# Fitting a nanobody to desulfoferrodoxin

How does a binder cover a surface where charged and greasy groups sit side by side? This site on desulfoferrodoxin, a bacterial iron protein, mixes glutamates with valine, leucine and proline across strands, loops and a stretch of helix. Burying nonpolar side chains is generally favorable, but any polar group that loses its water along the way needs a new partner.

Target sequence: MREQKFFRCNHCGNVITKLVDSSVPVVCCGERMEELKANTTEASVEKHLPVVEQMGNGVFTVKVGGVPHPMTADHHIAFIYVQTAGGGLVAYLADKPEATFCRCAEEPTAVYEYCNLHGLWKTEF

Starting nanobody: QLQLVESGGGLVQAGGSMRLSCAASRNVDFVYTGWHRQAPGKQRELVAKIIYGRITYADSVKGRFTISRDNTKNTVYLQMNSLKVEDTAVYYCAAIIRSTNTAYWGQGTQVTVSS

The predicted pose of the binder on its target:
């Protein structure tokens, strides 16, 4: 199973993922972007680890986390990324640290979330 | 990959006791293990956690619940004593593997406390 890789510029805060990974480093703001490693930041696991709730009828909700994460300008969850066998789904968050997704033809294999202060977090199925 | 399977839930009368188990499908070393619960219509909340060997409890369960780990059985336990109706919820275990930092949730076990 291929792991989804995310990269961050520590100067401007851009976060990217590569649709096709050539293994050539991406440069942003004059520096190599840093590969984000999930679940490696020391912070409250209960506020960051993604929680998946099955809603039935091919719908599920991802919440960040079991104890809701702050959503302020200075400290927030920027996005949720759901990985499937054939692709990925992204929700950009604004008000609540959660999003709802369709389990259409493909089952999710992992869920990621990115906190602007505490980095990347992931739950696998 | 890894599966976490909760067991031990069911129906119990208020004042009673119950022990939940969370068994890992293979022998791995964990950085984090924890119990969480979700009552109908409520947000999921932390009950107890072990992280880098340090144990923490939610205020609502201190003195009544005990989390423990048996590394020889790859199992985490939650001993619940003096159960109250408000402890009724689906209980989930979560874990993070040290070697890969991969994290998993179990599927949950129902605990129902009757008055």
């Amino acid at each position: 199973m291929r792991e989804q890789k995310f990269f961050r510029c520590n100067h401007c805060g851009n976060v990217i993922t590569k649709l096709v990974d050539s293994s050539v480093p991406v440069v942003c703001c004059g520096e190599r972007m840093e590969e984000l490693k999930a679940n490696t930041t020391e912070a409250s696991v209960e506020k960051h680890l993604p929680v998946v709730e099955q809603m039935g009828n091919g719908v599920f909700t991802v919440k960040v986390g079991g104890v809701p994460h702050p959503m302020t300008a200075d400290h927030h969850i920027a996005f949720i990324y759901v990985q499937t066998a054939g692709g990925g789904l992204v929700a950009y968050l604004a008000d609540k640290p959660e999003a709802t997704f369709c389990r259409c033809a493909e089952e999710p294999t992992a869920v990621y979330e990115y906190c602007n202060l505490h980095g990347l977090w992931k739950t696998e199925f | 990959q890894l599966q976490l399977v909760e067991s031990g839930g069911g129906l119990v009368q208020a004042g009673g006791s119950m022990r939940l188990s969370c068994a890992a499908s293979r022998n791995v070393d964990f950085v984090y293990t924890g119990w969480h619960r979700q009552a109908p219509g409520k947000q999921r909340e932390l009950v107890a956690k072990i992280i880098y060997g340090r144990i923490t409890y939610a205020d609502s369960v201190k003195g009544r619940f005990t989390i423990s780990r048996d590394n020889t059985k790859n199992t985490v336990y939650l001993q619940m004593n003096s159960l109250k109706v408000e402890d009724t919820a689906v209980y989930y275990c979560a874990a993070i593997i040290r070697s890969t930092n991969t994290a998993y949730w179990g599927q949950g076990t129902q605990v129902t406390v009757s008055s």

Each step compares one substitution with the best design so far. All structures and outcomes here are computed predictions, and none has been checked in the lab. Numbering runs sequentially along each chain and follows no antibody scheme.

In the starting model, the nanobody touches the target with its framework and all three binding loops, CDR1, CDR2 and CDR3.

## Step 1: N101T

Binder N101, in CDR3, makes a backbone hydrogen bond to target N39 and rests against N39 and T40. What happens with threonine here?

Result: N101T scores far below the start, and no reliable binding pose emerges. Threonine branches right next to the backbone, which may disturb the shape of the loop.

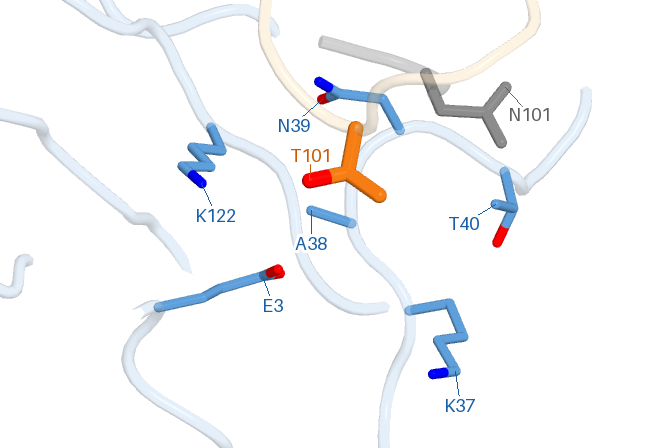
N101T overlaid on the earlier pose near target A38, N39 and T40, with the old side chain gray, the new one orange and target residues blue. Dashes in these pictures mark polar contacts in a single prediction; the text goes by what most predictions agree on, which may be fewer bonds.

## Step 2: N101G

Glycine removes the side chain that lies against target N39 and T40. How does the loop respond?

Result: The calculation strongly disfavors N101G and cannot place the binder with confidence. Lost packing and a floppier backbone are both plausible causes.

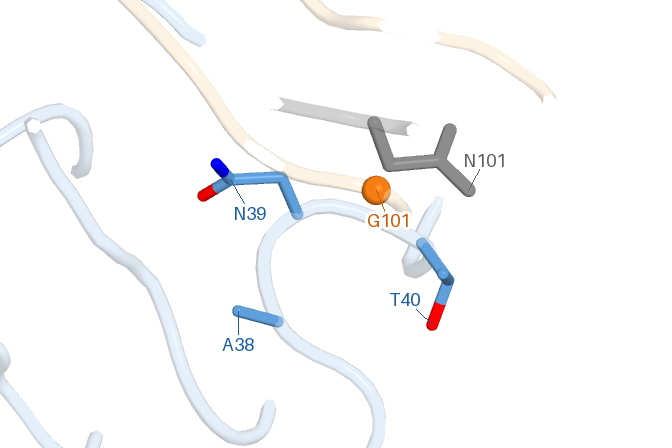
N101G beside target A38, N39 and T40.

## Step 3: A103L

Binder A103, also in CDR3, touches target L49 while its backbone hydrogen bonds to the backbone of target E124. What does a larger nonpolar side chain do?

Result: A103L comes out far behind in the prediction, with no dependable pose. Paired backbones hold the chains close together, probably leaving too little room for leucine.

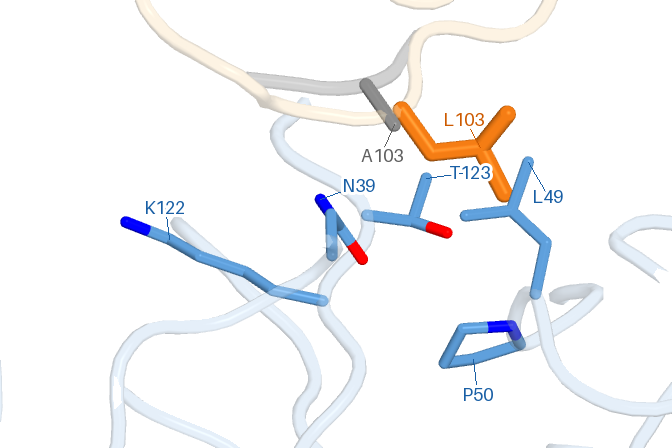
A103L overlaid on the earlier pose among target L49, P50, K122 and T123.

## Step 4: K49H

In CDR2, binder K49 forms a salt bridge with E46 on the target's helix. How does histidine compare?

Result: The modelled interaction gets much weaker, and the binder's placement becomes uncertain. Histidine is shorter than lysine and mostly uncharged at neutral pH, so it likely cannot sustain the salt bridge.

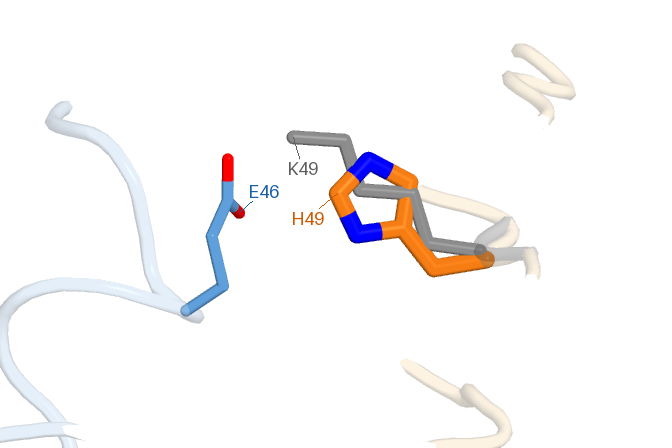
K49H overlaid on the earlier pose, with target E46.

## Step 5: A103T

Threonine adds a methyl and a hydroxyl to the binder alanine that meets target L49. What does this smaller addition do?

Result: A103T scores far below the start and yields no trustworthy pose. Even modest branching may crowd the backbone pairing with target E124.

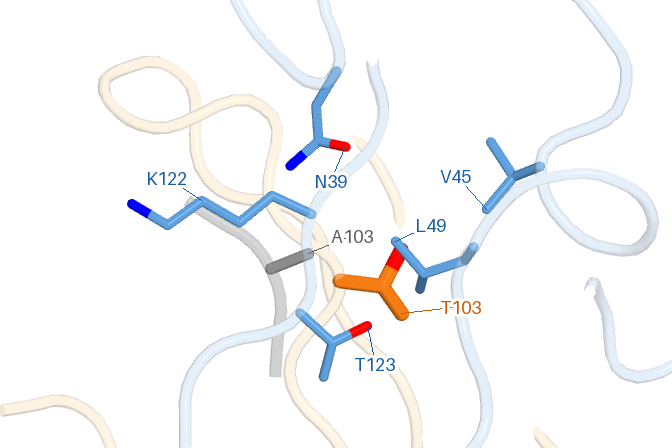
A103T overlaid on the earlier pose near target V45, L49 and T123.

## Step 6: Y52L

Binder Y52, in CDR2, has no consistent contact with the target. Does exchanging its ring for leucine matter?

Result: Y52L is predicted to weaken binding, and its pose is uncertain. With no steady contact to lose, the interface offers no direct explanation.

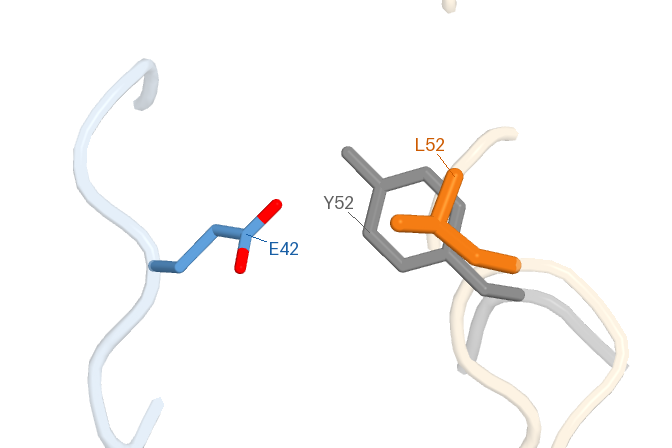
Y52L shown with target E42.

## Step 7: N101Y

Tyrosine puts a large aromatic ring where binder N101 meets target N39 and T40. How does it fare?

Result: N101Y comes out behind the start in the prediction, with no well-defined pose. The ring may fit this target loop less well than a compact amide does.

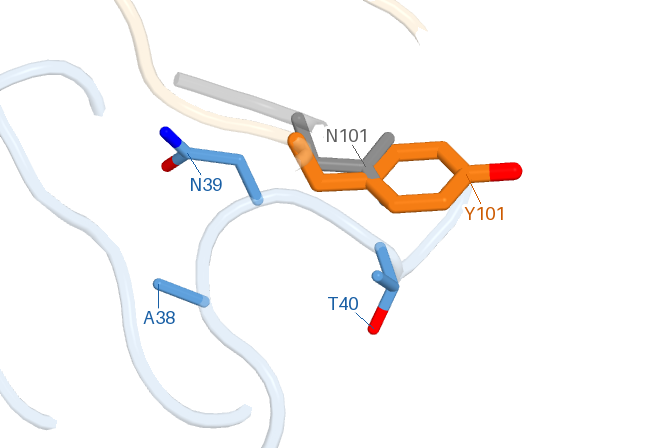
N101Y next to target A38, N39 and T40.

## Step 8: A94V

At the base of CDR3, binder A94 only grazes target L49. What is the effect of valine's two extra methyl groups?

Result: A94V is heavily disfavored by the calculation, which finds no convincing pose. A light contact need not mean spare room, and valine may crowd either the target or the binder's own loop.

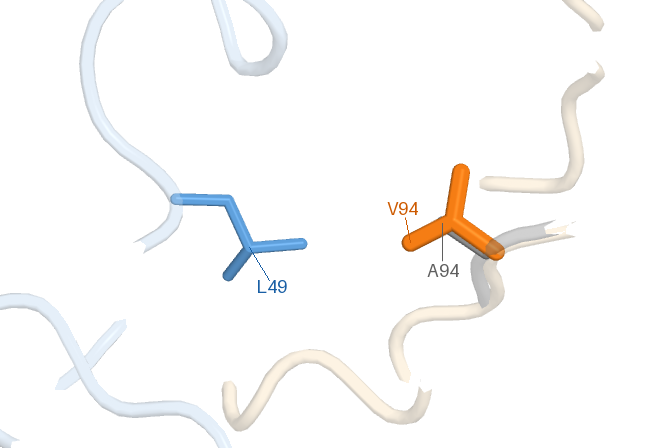
A94V overlaid on the earlier pose, with target L49.

## Step 9: T102S

Binder T102, in CDR3, leans against E124 on a target strand. What changes when serine keeps the hydroxyl but drops the methyl?

Result: T102S is predicted to strengthen binding and is carried forward in the best design so far. S102 hydrogen bonds to target E124, and binder Y52 now rests against target E42. Without the methyl, the hydroxyl may turn more easily toward its partner.

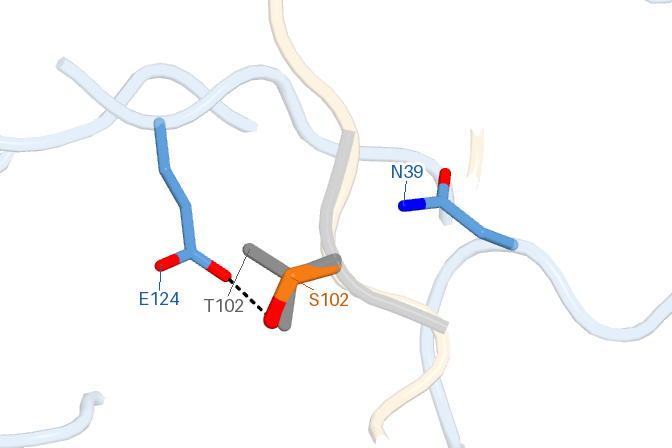
T102S with target N39 and E124.

## Step 10: Y104G

Binder Y104, in CDR3, both lies against target E124 and hydrogen bonds to it. What happens when glycine removes the whole side chain?

Result: Y104G scores about level with the T102S design, so tyrosine stays. G104 only brushes target L49, T123 and E124. The tyrosine's contacts apparently bring little net benefit, perhaps because water serves the glutamate about as well.

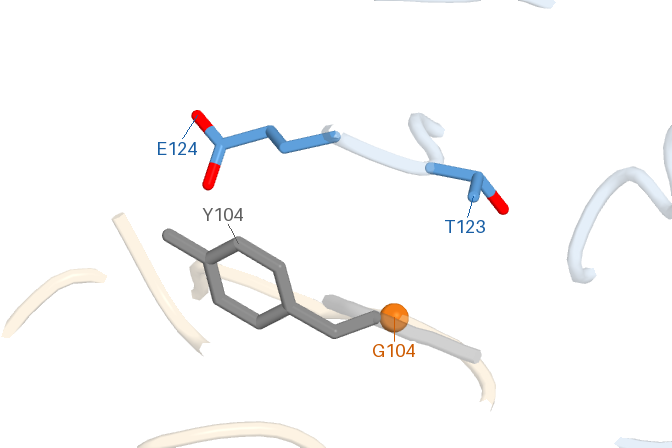
Y104G beside target T123 and E124.

## Step 11: Y32K

In CDR1, binder Y32 sits against target V45, next to the acidic E46. How does a positively charged lysine do here?

Result: The modelled interaction gets far weaker, and no reliable pose remains. A flexible, charged chain probably covers the nonpolar valine less well than a flat ring.

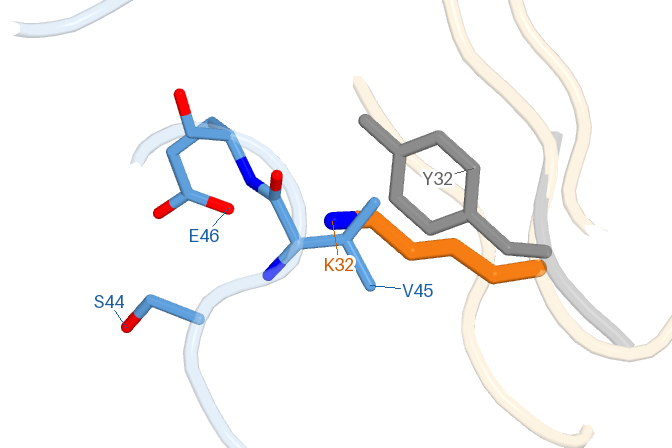
Y32K overlaid on the earlier pose near target S44, V45 and E46.

## Step 12: A103Y

Binder A103 still touches target L49 and pairs with the backbone of E124. What does an aromatic ring do in its place?

Result: A103Y falls far behind the best design so far in the prediction, and its placement is unresolved. As with leucine and threonine, lack of space is the likely cause.

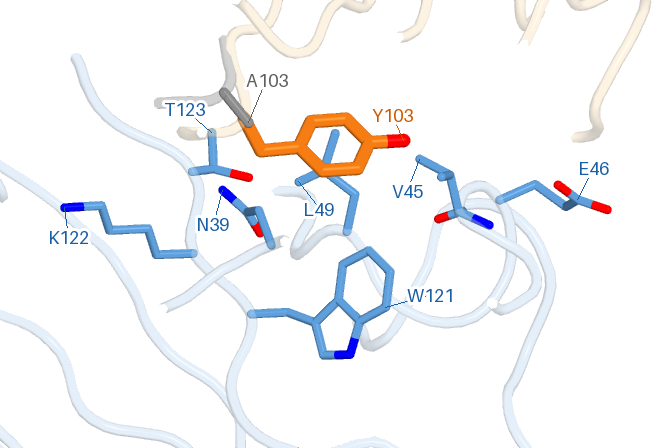
A103Y overlaid on the earlier pose among target V45, L49, W121 and T123.

## Step 13: A103L

Leucine again replaces the binder alanine facing target L49, now with S102 next door. Does the neighbor change the answer?

Result: A103L scores far below the T102S design, again without a dependable pose. A smaller residue at binder position 102 does not appear to make room at 103.

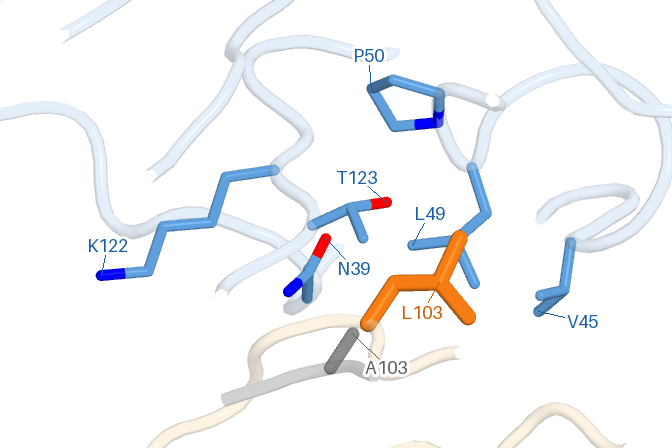
A103L overlaid on the earlier pose near target V45, L49, P50 and T123.

## Step 14: K49N

Asparagine offers a neutral hydrogen bonding group where binder K49 pairs its charge with target E46. How do the two compare?

Result: K49N is predicted to weaken binding greatly, and the pose is uncertain. Like histidine, asparagine lacks lysine's reach and full positive charge, suggesting that one or both matter.

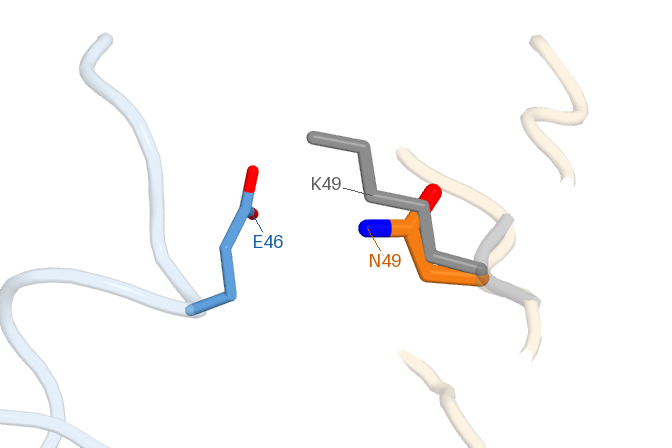
K49N overlaid on the earlier pose, with target E46.

## Step 15: N101Y

In the T102S design, binder N101 keeps its backbone hydrogen bond to target N39 and touches T40. What does tyrosine do in this setting?

Result: The calculation strongly disfavors N101Y and settles on no clear pose. Since smaller, branched and aromatic replacements all trail, asparagine's particular shape and polarity seem to suit this spot.

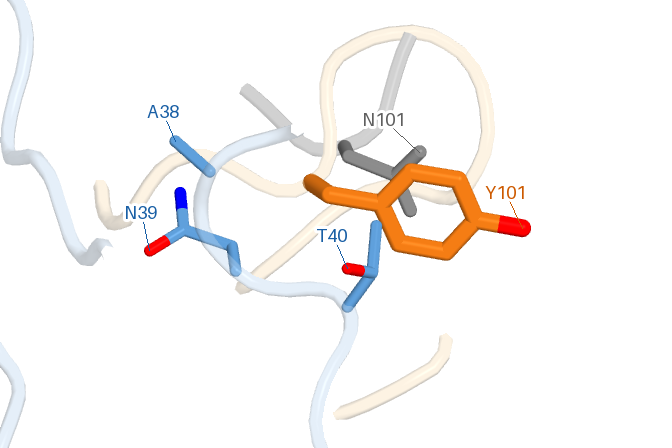
N101Y overlaid on the earlier pose beside target A38, N39 and T40.

## Step 16: Y32R

Arginine carries a positive charge on a flat tip. How does it compare with the ring of binder Y32 against target V45?

Result: Y32R scores far below the best design so far and cannot be placed reliably. As with lysine, any attraction to target E46 seems not to repay the loss of tyrosine.

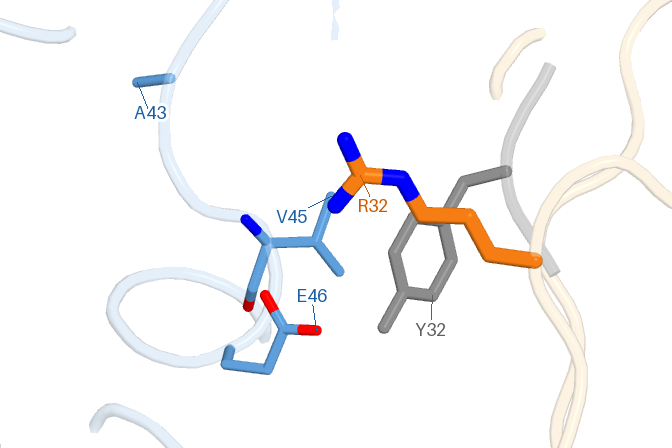
Y32R with target A43, V45 and E46.

## Step 17: Y52D

Binder Y52 rests against target E42 in the best design so far. What happens when it becomes a short, negatively charged aspartate?

Result: Y52D comes out far ahead in the prediction and is carried forward alongside T102S. D52 itself has no steady target contact. Elsewhere, binder Q43 takes over from R44 in touching target G66, and binder Y104 loses its hydrogen bond to target E124.

These contacts do not explain so large a gain, and neither does charge, since aspartate should repel a nearby glutamate. An indirect effect on CDR2's shape or the binder's seating is possible. Simply removing the ring may not be enough, given that leucine scores below tyrosine in the starting design.

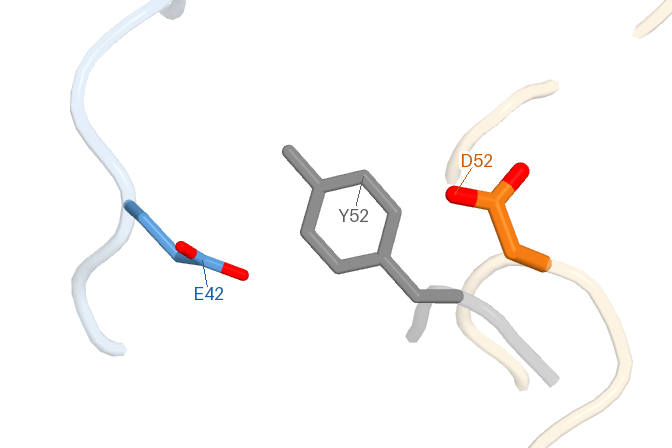
Y52D shown with target E42.

## Step 18: Y32F

Phenylalanine keeps the ring that binder Y32 sets against target V45 and removes only the hydroxyl. Does that group matter?

Result: The modelled interaction gets weaker, so tyrosine stays. F32 still lies against target V45. The hydroxyl therefore seems to contribute something, although the contacts do not show what.

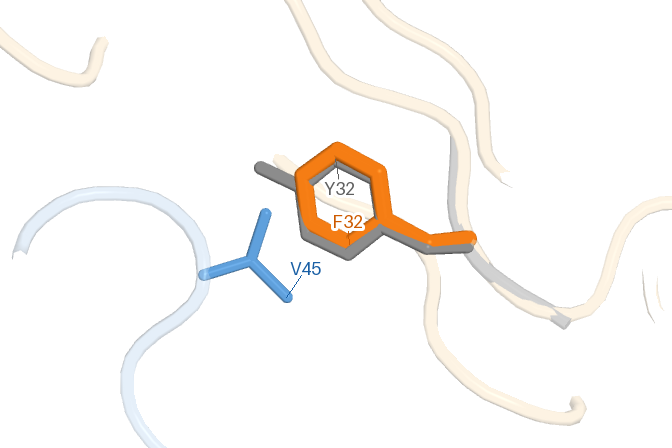
Y32F beside target V45.

## The final design: T102S+Y52D

The best design overall is T102S+Y52D. It scores far above the start, and its interface is predicted with moderate confidence.

Final sequence: QLQLVESGGGLVQAGGSMRLSCAASRNVDFVYTGWHRQAPGKQRELVAKIIDGRITYADSVKGRFTISRDNTKNTVYLQMNSLKVEDTAVYYCAAIIRSTNSAYWGQGTQVTVSS

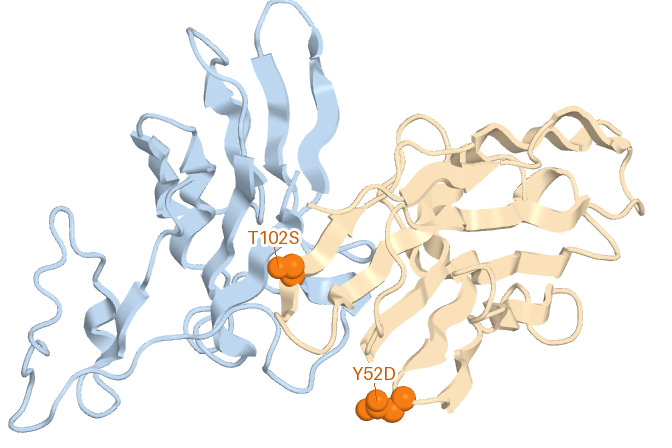
The whole final complex, with the target pale blue, the binder pale orange and the side chains of T102S+Y52D as orange spheres.

## What this target wants from a binder

The predictions favor a CDR3 with compact side chains where it runs closest to the target. That means asparagine at binder position 101 against target N39 and T40, serine at 102 to hydrogen bond with E124, and alanine at 103, where the backbones pair beside L49. Alanine is also preferred to valine at 94, while the ring at 104 appears dispensable.

At the target's helix, the calculation favors binder Y32 against V45 and binder K49 paired with E46. It also prefers aspartate at binder position 52, for reasons the contacts leave open.

The framework completes the modelled interface, although no step tests these positions. Binder H36 and L46 touch target E46, binder Q38 hydrogen bonds to target E53, and binder Q43 and R44 together cover target G66, P68 and V51. Binder W105 lies against target L49, V51 and T123 and hydrogen bonds to the backbone of P50.

The binder changes to avoid, according to the predictions, are added bulk at 94 or 103, a shorter and less charged residue at 49, a positive charge or a missing hydroxyl at 32, leucine at 52, and glycine, threonine or tyrosine at 101.